User: My target is a DUF35 domain-containing protein from Actinomycetaceae, possibly just one domain of it: MATPVWVTGDIIAITYPGAPGGNGAHTPEVRIAVETTAGLLTLIFQGRRTIDCVRVGDRIRARIVPLRRRGVLVAYNPEYIVL

The starting binder is a nanobody, numbered sequentially like the target: QVQLQESGGGLVQAGGSLRLSCAASERLSDFYEVGWFRQGPGKEREFAAAISWELGRTYYADSVKGRFTISRDNDKNTVYLQMNSLKPDDTAVYYCAATNEILSTGILKPSDVNYWGQGTQVTVSS

Co-folded model of the target and the binder:
């Protein structure tokens, strides 16, 4: 059973989905790149085109189940708080 | 209940060396950072050094850089602080500290710490 952990890091990039219809039928995602002591973390919010009150340079606290892909931590739809 | 037990403190002459050990009651991989704080007479507890478990990155307070080296031995569930070129100003109670969160920086504040040891006295004489 995977155990969630809290992570705190600095947002260094936010990637928004492209224009509707340009990517076929797949679900839009907002991706937030976060720098942490465990390396780069990518937060992926599926089903969204925007995300409120989040900017590059903000500190974010999220609750994730750590999953590393190609050396980068990845978390889908995590609970989070902007600090 | 997680327990951290320090050892290796004592009295040493200025310019000397000392190695502190912190043994954990659970595997070190259950923590994200393990390190050391110190509290000198009449002072607040301050960060000295830490090592991140996953990447093994080390972090030091400016006052100890180049003189202290933090390391870990996962087989023994132990973190070490090698203290060289000791000065009277290094006199303090040294506390092992551990976190159970991934942080933005490895230079810790006391509020980042989830588990504390009981402390070991280091006294550096002239």
């Amino acid at each position: 059973m995977a155990t969630p952990v809290w992570v705190t890091g600095d947002i260094i990039a936010i990637t928004y989905p492209g224009a509707p219809g340009g990517n076929g039928a797949h679900t839009p995602e907002v991706r937030i790149a976060v720098e942490t002591t465990a390396g780069l973390l990518t937060l992926i919010f599926q089903g969204r085109r925007t995300i409120d009150c989040v900017r590059v340079g903000d500190r974010i606290r999220a609750r994730i189940v750590p999953l590393r892909r190609r050396g980068v931590l990845v978390a889908y739809n995590p609970e989070y708080i902007v600090l | 209940q997680v327990q951290l037990q320090e050892s290796g403190g004592g009295l040493v002459q200025a310019g000397g060396s000392l190695r502190l050990s912190c043994a954990a009651s659970e595997r070190l991989s259950d923590f994200y950072e393990v390190g050391w704080f110190r509290q000198g007479p009449g002072k607040e507890r301050e960060f000295a050094a830490a090592i991140s478990w996953e990447l093994g990155r080390t972090y030091y307070a400016d006052s100890v850089k180049g003189r202290f080296t933090i390391s870990r031995d996962n087989d023994k569930n132990t973190v070490y602080l090698q203290m060289n070129s000791l000065k009277p100003d290094d006199t303090a109670v040294y506390y092992c500290a551990a976190t159970n969160e991934i942080l933005s920086t490895g230079i810790l504040k006391p509020s980042d710490v989830n588990y504390w040891g009981q402390g070991t006295q280091v006294t550096v004489s002239s």

How does it sit?

Reply: Structures and binding outcomes here all come from prediction, never from measurement. The binder's CDR3 runs along a target strand, Ile102 and Ser104 pairing backbones with the target's Trp6 and Thr8, while Leu103 bonds to the target's loop residue Thr37. The binder's Glu101 and Glu54 form salt bridges with the target's Arg61 and Arg68, respectively.

User: The first round is Y32L/E101D. Tyr32 in CDR1 rests on the target's Val5, and Glu101 meets its Trp6 and Arg61. Is this tolerated without loss of affinity?

Reply: No, predicted affinity drops sharply, and no reliable pose emerges. Aspartate may fall short of Arg61, or leucine may cover Val5 poorly; the pair cannot be separated.

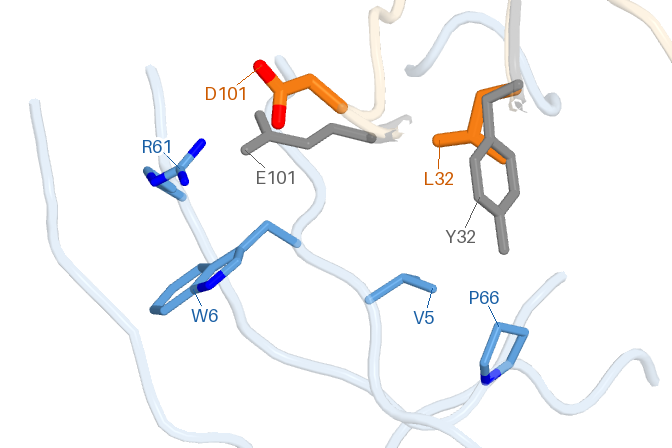
Y32L/E101D overlaid on the earlier pose near Val5, Trp6 and Arg61, with old side chains gray, new ones orange and target residues blue. Throughout, dashed lines are the polar contacts of just the one model drawn; only those that persist from model to model count as bonds in the text.

User: Leu55 in CDR2 touches the target's Ala38, and Ser104 lies against its Thr8 and Gly9. Following L55I/S104T, how does binding compare with the incumbent, the best design so far?

Reply: It is predicted to be far worse, with no dependable placement. Both replacements branch close to the backbone, so either might crowd the interface.

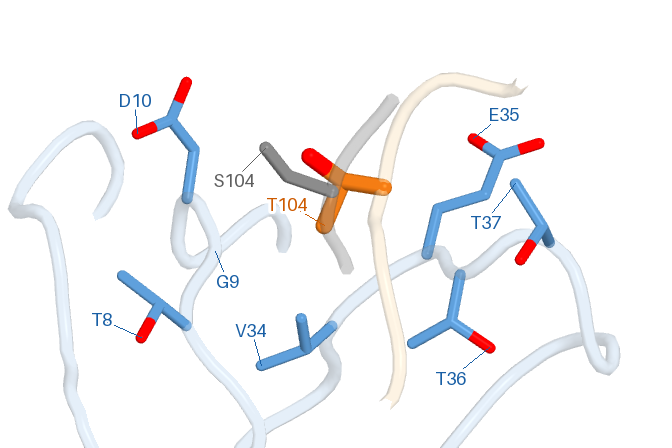
S104T beside the target's Thr8, Gly9 and Asp10.

User: Tell me if S104Y alone, at that strand-pairing serine, compromises binding.

Reply: Yes, severely, in the prediction. The binder finds no convincing pose, perhaps because a ring cannot fit so near the target strand.

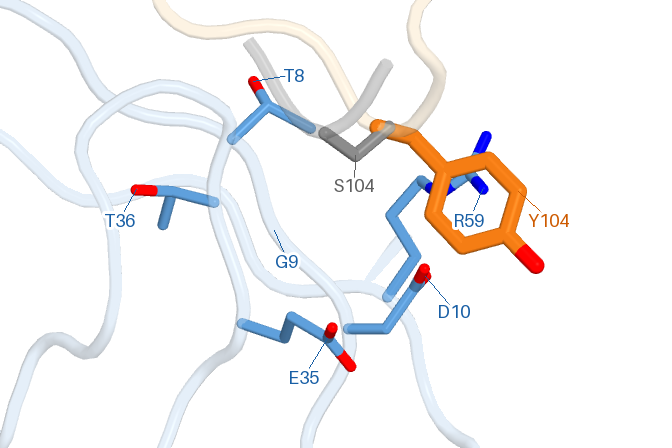
S104Y overlaid near the target's Thr8, Gly9 and Asp10.

User: Ile102's side chain nestles among the target's Val7, Thr36 and Ala38. Is complex formation favoured or disfavoured by I102L?

Reply: Strongly disfavoured, as modelled, and the pose becomes uncertain. Leucine is the same size, so shape probably matters here.

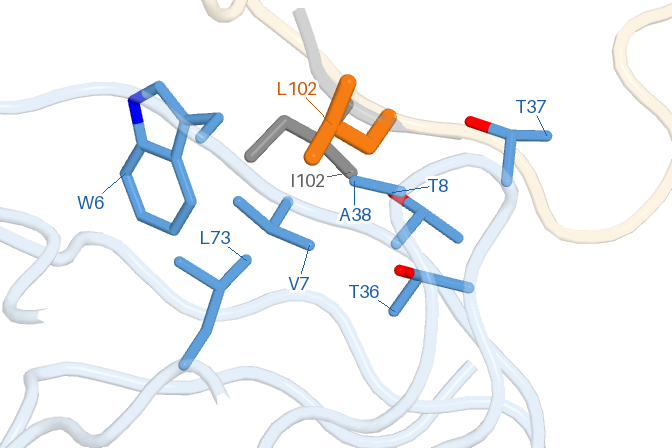
I102L among the target's Val7, Thr36 and Ala38.

User: Does I102A, at the same spot, make the binder stick better?

Reply: No, predicted binding is much weaker, with no trustworthy arrangement. A methyl group likely leaves the space isoleucine fills largely empty.

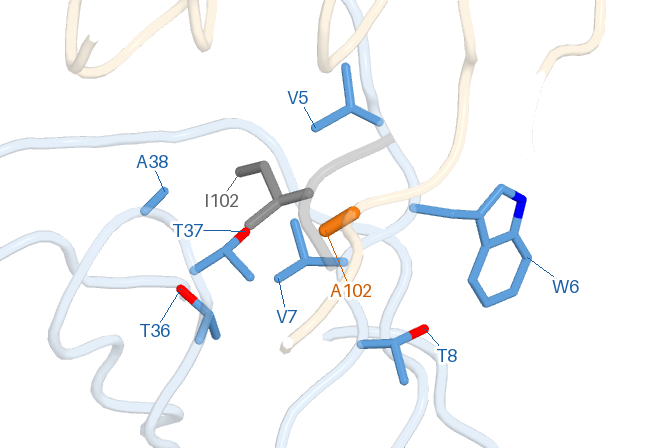
I102A near the target's Val7, Thr36 and Ala38.

User: Arg57 in CDR2 only grazes the target's Thr36 and Thr37. Is R57S tolerated?

Reply: No, computed affinity falls steeply and no clear pose remains. Such faint contacts do not explain the loss.

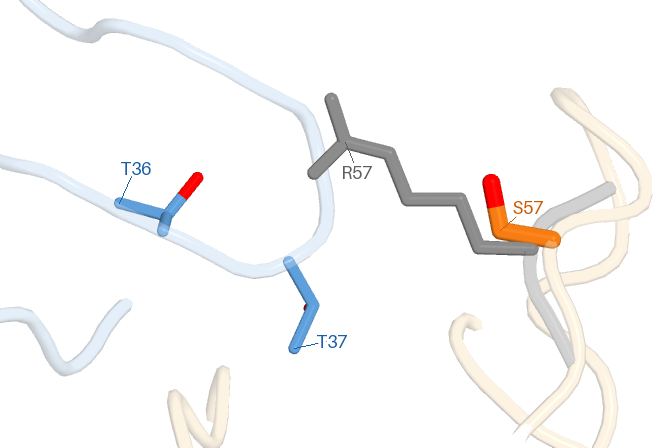
R57S overlaid near the target's Thr36 and Thr37.

User: Back to Ile102, between the target's strand and loop. Following I102S, how does the binder compare with the incumbent?

Reply: It is expected to bind far worse, without settling into place. Serine is small and polar, presumably a poor match for Val7 and Ala38.

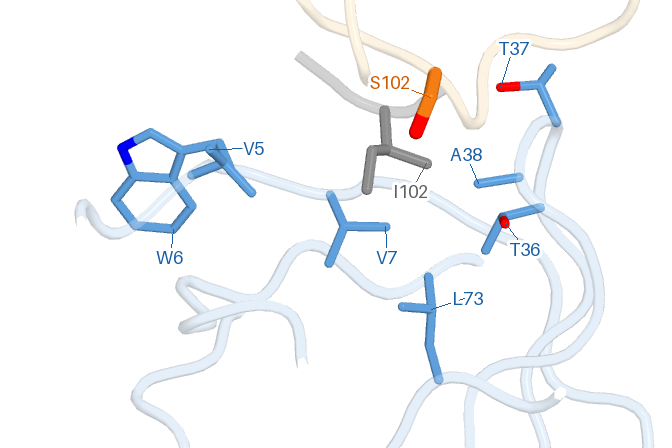
I102S overlaid near the target's Val7, Thr36 and Ala38.

User: Tell me if Y32F, changing the residue over the target's Val5, compromises binding.

Reply: It doesn't; predicted binding is greatly strengthened, and this becomes the incumbent. Phe32 still covers Val5, and the binder's Phe31 gains contact with the target's Ala38. Dropping the hydroxyl may spare a polar group an awkward burial.

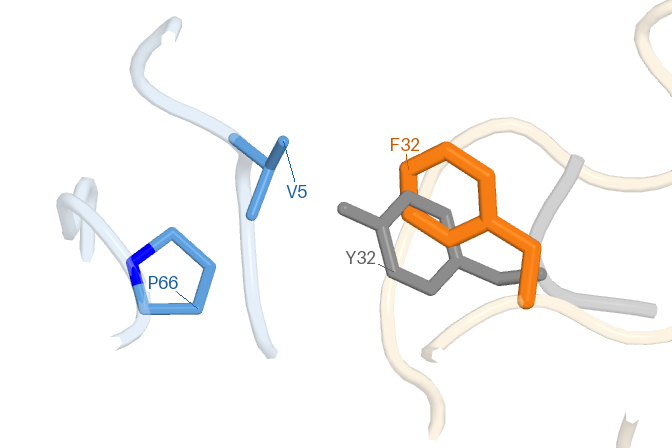
Y32F beside the target's Val5 and Pro66.

User: Phe31 now touches the target's Ala38, Pro66 and Leu73. Is complex formation favoured or disfavoured by F31L?

Reply: Favoured in the model, so it is carried forward. Leu31 keeps Ala38 and Leu73. The binder's Glu33 regains a hydrogen bond to the target's Thr37, Ser52 bonds to Thr37's backbone, and Glu54 reaches Ala38. The smaller side chain may let CDR1 and CDR2 settle closer.

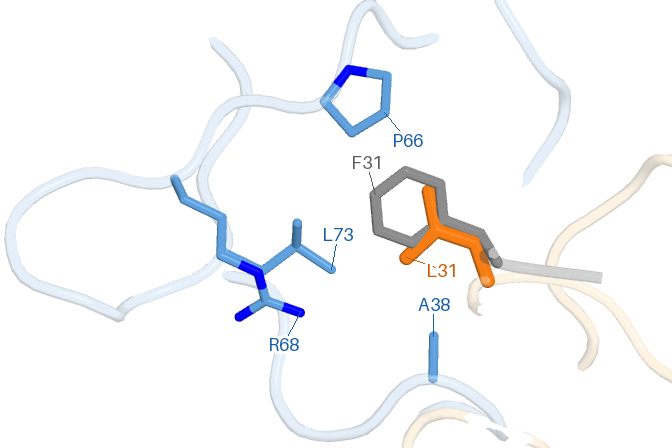
F31L near the target's Ala38, Pro66 and Leu73.

User: In this incumbent, Ser104 still pairs with the target's Thr8. Does S104Y make it stick better?

Reply: No, predicted binding is much worse and the placement unreliable. The CDR1 changes apparently make no room for a ring here.

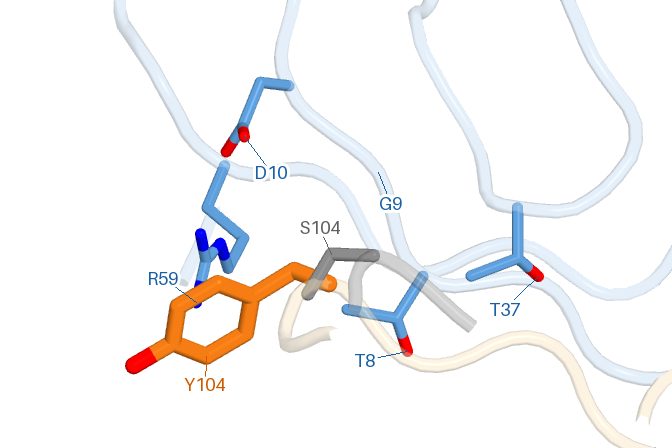
S104Y overlaid near the target's Thr8, Gly9 and Thr37.

User: Ile102 still contacts the target's Val7, Thr36 and Ala38. Is I102L tolerated in this background?

Reply: No, expected affinity plunges, and the complex is again poorly defined. That reinforces the idea that isoleucine's branching suits this site.

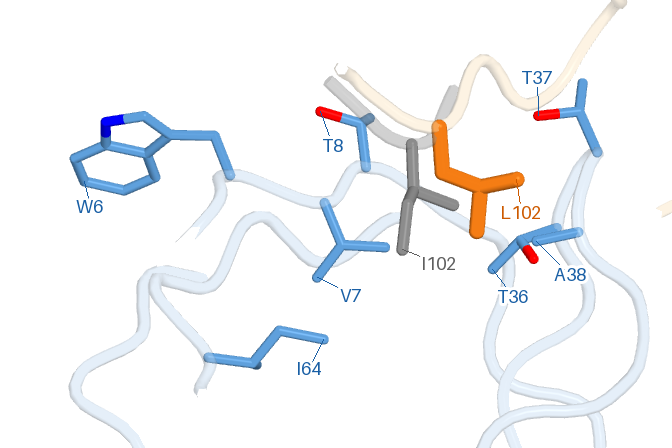
I102L overlaid among the target's Val7, Thr36 and Ala38.

User: In CDR2, Leu55 lies along the target's Thr37, Ala38 and Gly39, while Tyr59 just brushes Thr37. Following L55S/Y59W, how does binding compare?

Reply: It is predicted to be better, making this the incumbent. Ser55 hydrogen-bonds to Thr37's backbone and still touches Ala38, Trp59 leans on Thr37, and the binder's Arg57 gains a salt bridge with the target's Glu35. A small polar residue and a broader ring plausibly fit this loop better, though neither can be credited alone.

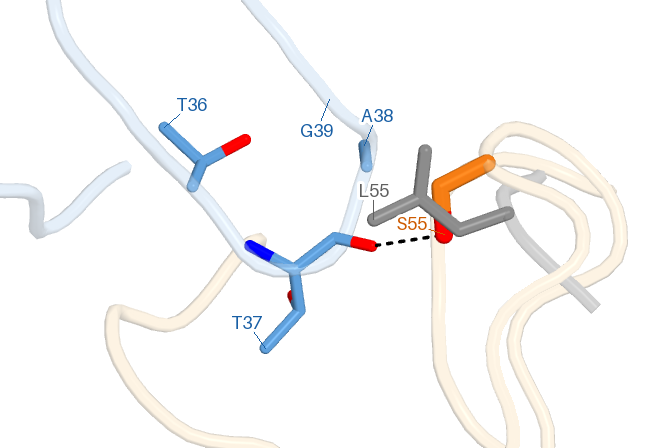
L55S beside the target's Thr37, Ala38 and Gly39.

User: Ser55 holds that backbone bond, and Thr105 in CDR3 hardly reaches the target's Thr37. Tell me if S55R/T105S compromises binding.

Reply: Yes, modelled binding is weaker. Arg55 makes no lasting target contact, Ser105 stays marginal, and the binder loses both its Ser52 bond and its Arg57 salt bridge. Arginine may be too long to tuck against the loop, but the round does not isolate it.

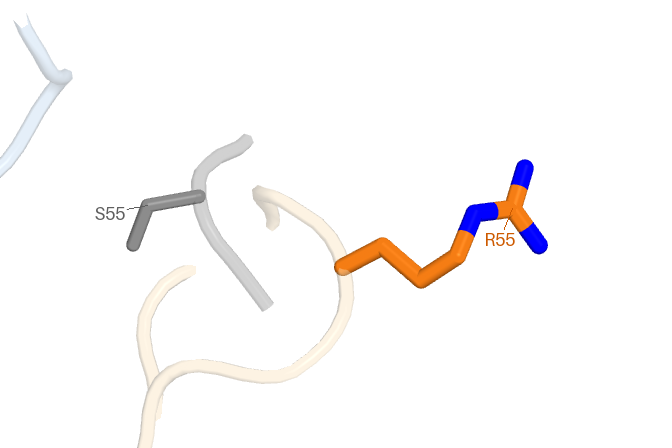
S55R with the old binder overlaid on the new pose, and no target residue near enough to draw.

User: Glu33 in CDR1 both touches and hydrogen-bonds to the target's Thr37. Is complex formation favoured or disfavoured by E33L?

Reply: Disfavoured, by prediction. Leu33 touches Thr37 but cannot offer that hydrogen bond. The binder's Phe32, Ser52 and Glu54 also lose contacts with Val5, Thr37 and Ala38, respectively, suggesting that glutamate helps position both loops.

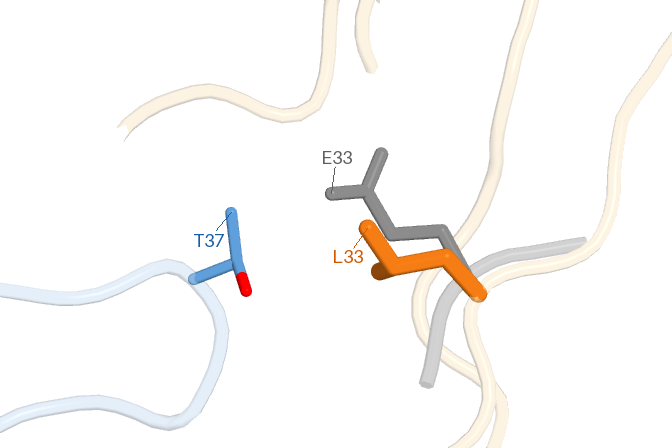
E33L beside the target's Thr37.

User: Does I102L/T105N make the binder stick better? Ile102 retains its Val7, Thr36 and Ala38 contacts on the target, and Thr105 skims Thr37.

Reply: No, computed binding is far worse. Leu102 keeps the strand pairing but loses Ala38, while Asn105 remains peripheral. The binder's Leu31, Ser52 and Glu54 lose contacts too. Leucine is the likelier cause, given its earlier showing alone.

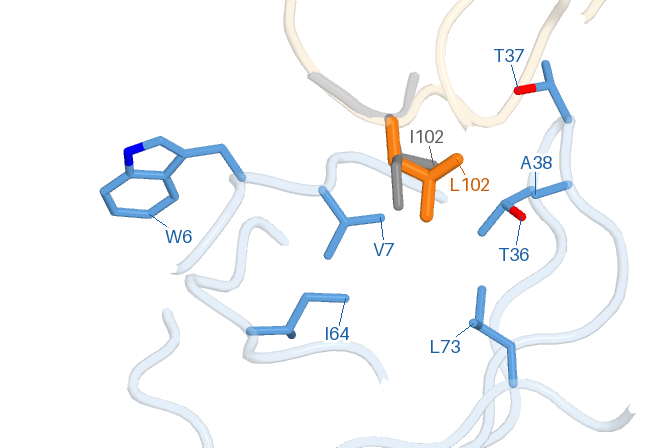
I102L among the target's Val7, Thr36 and Ala38.

User: Leu103 in CDR3 holds the target's Thr37 through backbone hydrogen bonds. Is L103H tolerated?

Reply: No, predicted affinity is largely lost. His103 preserves those bonds, yet the binder's Leu31 slips off the target's Leu73, and Glu33 and Ser52 lose contacts with Thr37. Leucine may brace the binder's own loops, though these contacts leave the cause unsettled.

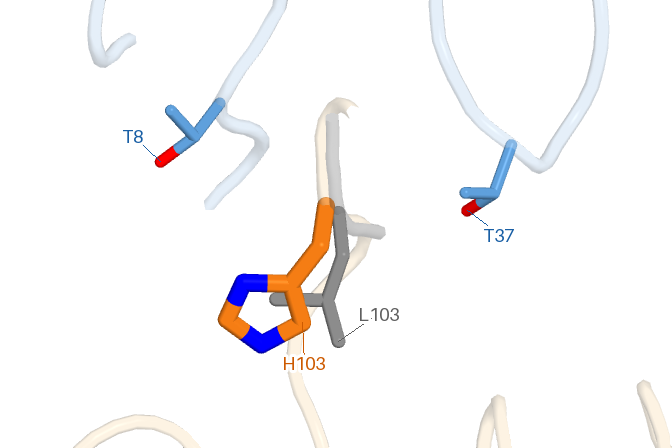
L103H near the target's Thr8 and Thr37.

User: Which design comes out best overall?

Reply: The one carrying F31L/Y32F/L55S/Y59W, with a confidently modelled interface and far better predicted binding than the start: QVQLQESGGGLVQAGGSLRLSCAASERLSDLFEVGWFRQGPGKEREFAAAISWESGRTWYADSVKGRFTISRDNDKNTVYLQMNSLKPDDTAVYYCAATNEILSTGILKPSDVNYWGQGTQVTVSS

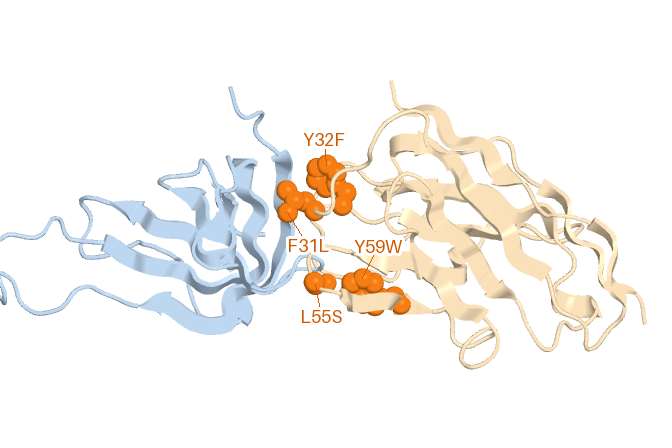
The final complex, with the target pale blue, the binder pale orange and side chains differing from the start as orange spheres.

User: What does this target want from a binder?

Reply: The predictions favour a CDR3 that pairs with the target's Trp6 and Thr8 and grips its Thr37, with isoleucine at binder position 102, leucine at 103 and a small serine at 104. In CDR1, they favour leucine at 31 near the target's Pro66 and Leu73, and phenylalanine at 32 over its Val5.

Around the target's Thr37, they favour hydrogen-bonding side chains, the binder's Glu33, Ser52 and Ser55, alongside Trp59, although the last two are only assessed together. The binder's Glu54, Arg57 and Glu101 supply charges opposite the target's Arg68, Glu35 and Arg61.

They argue against reshaping or shrinking Ile102, a ring at 104, histidine at 103, leucine at 33, serine at 57 and, less certainly, arginine at 55.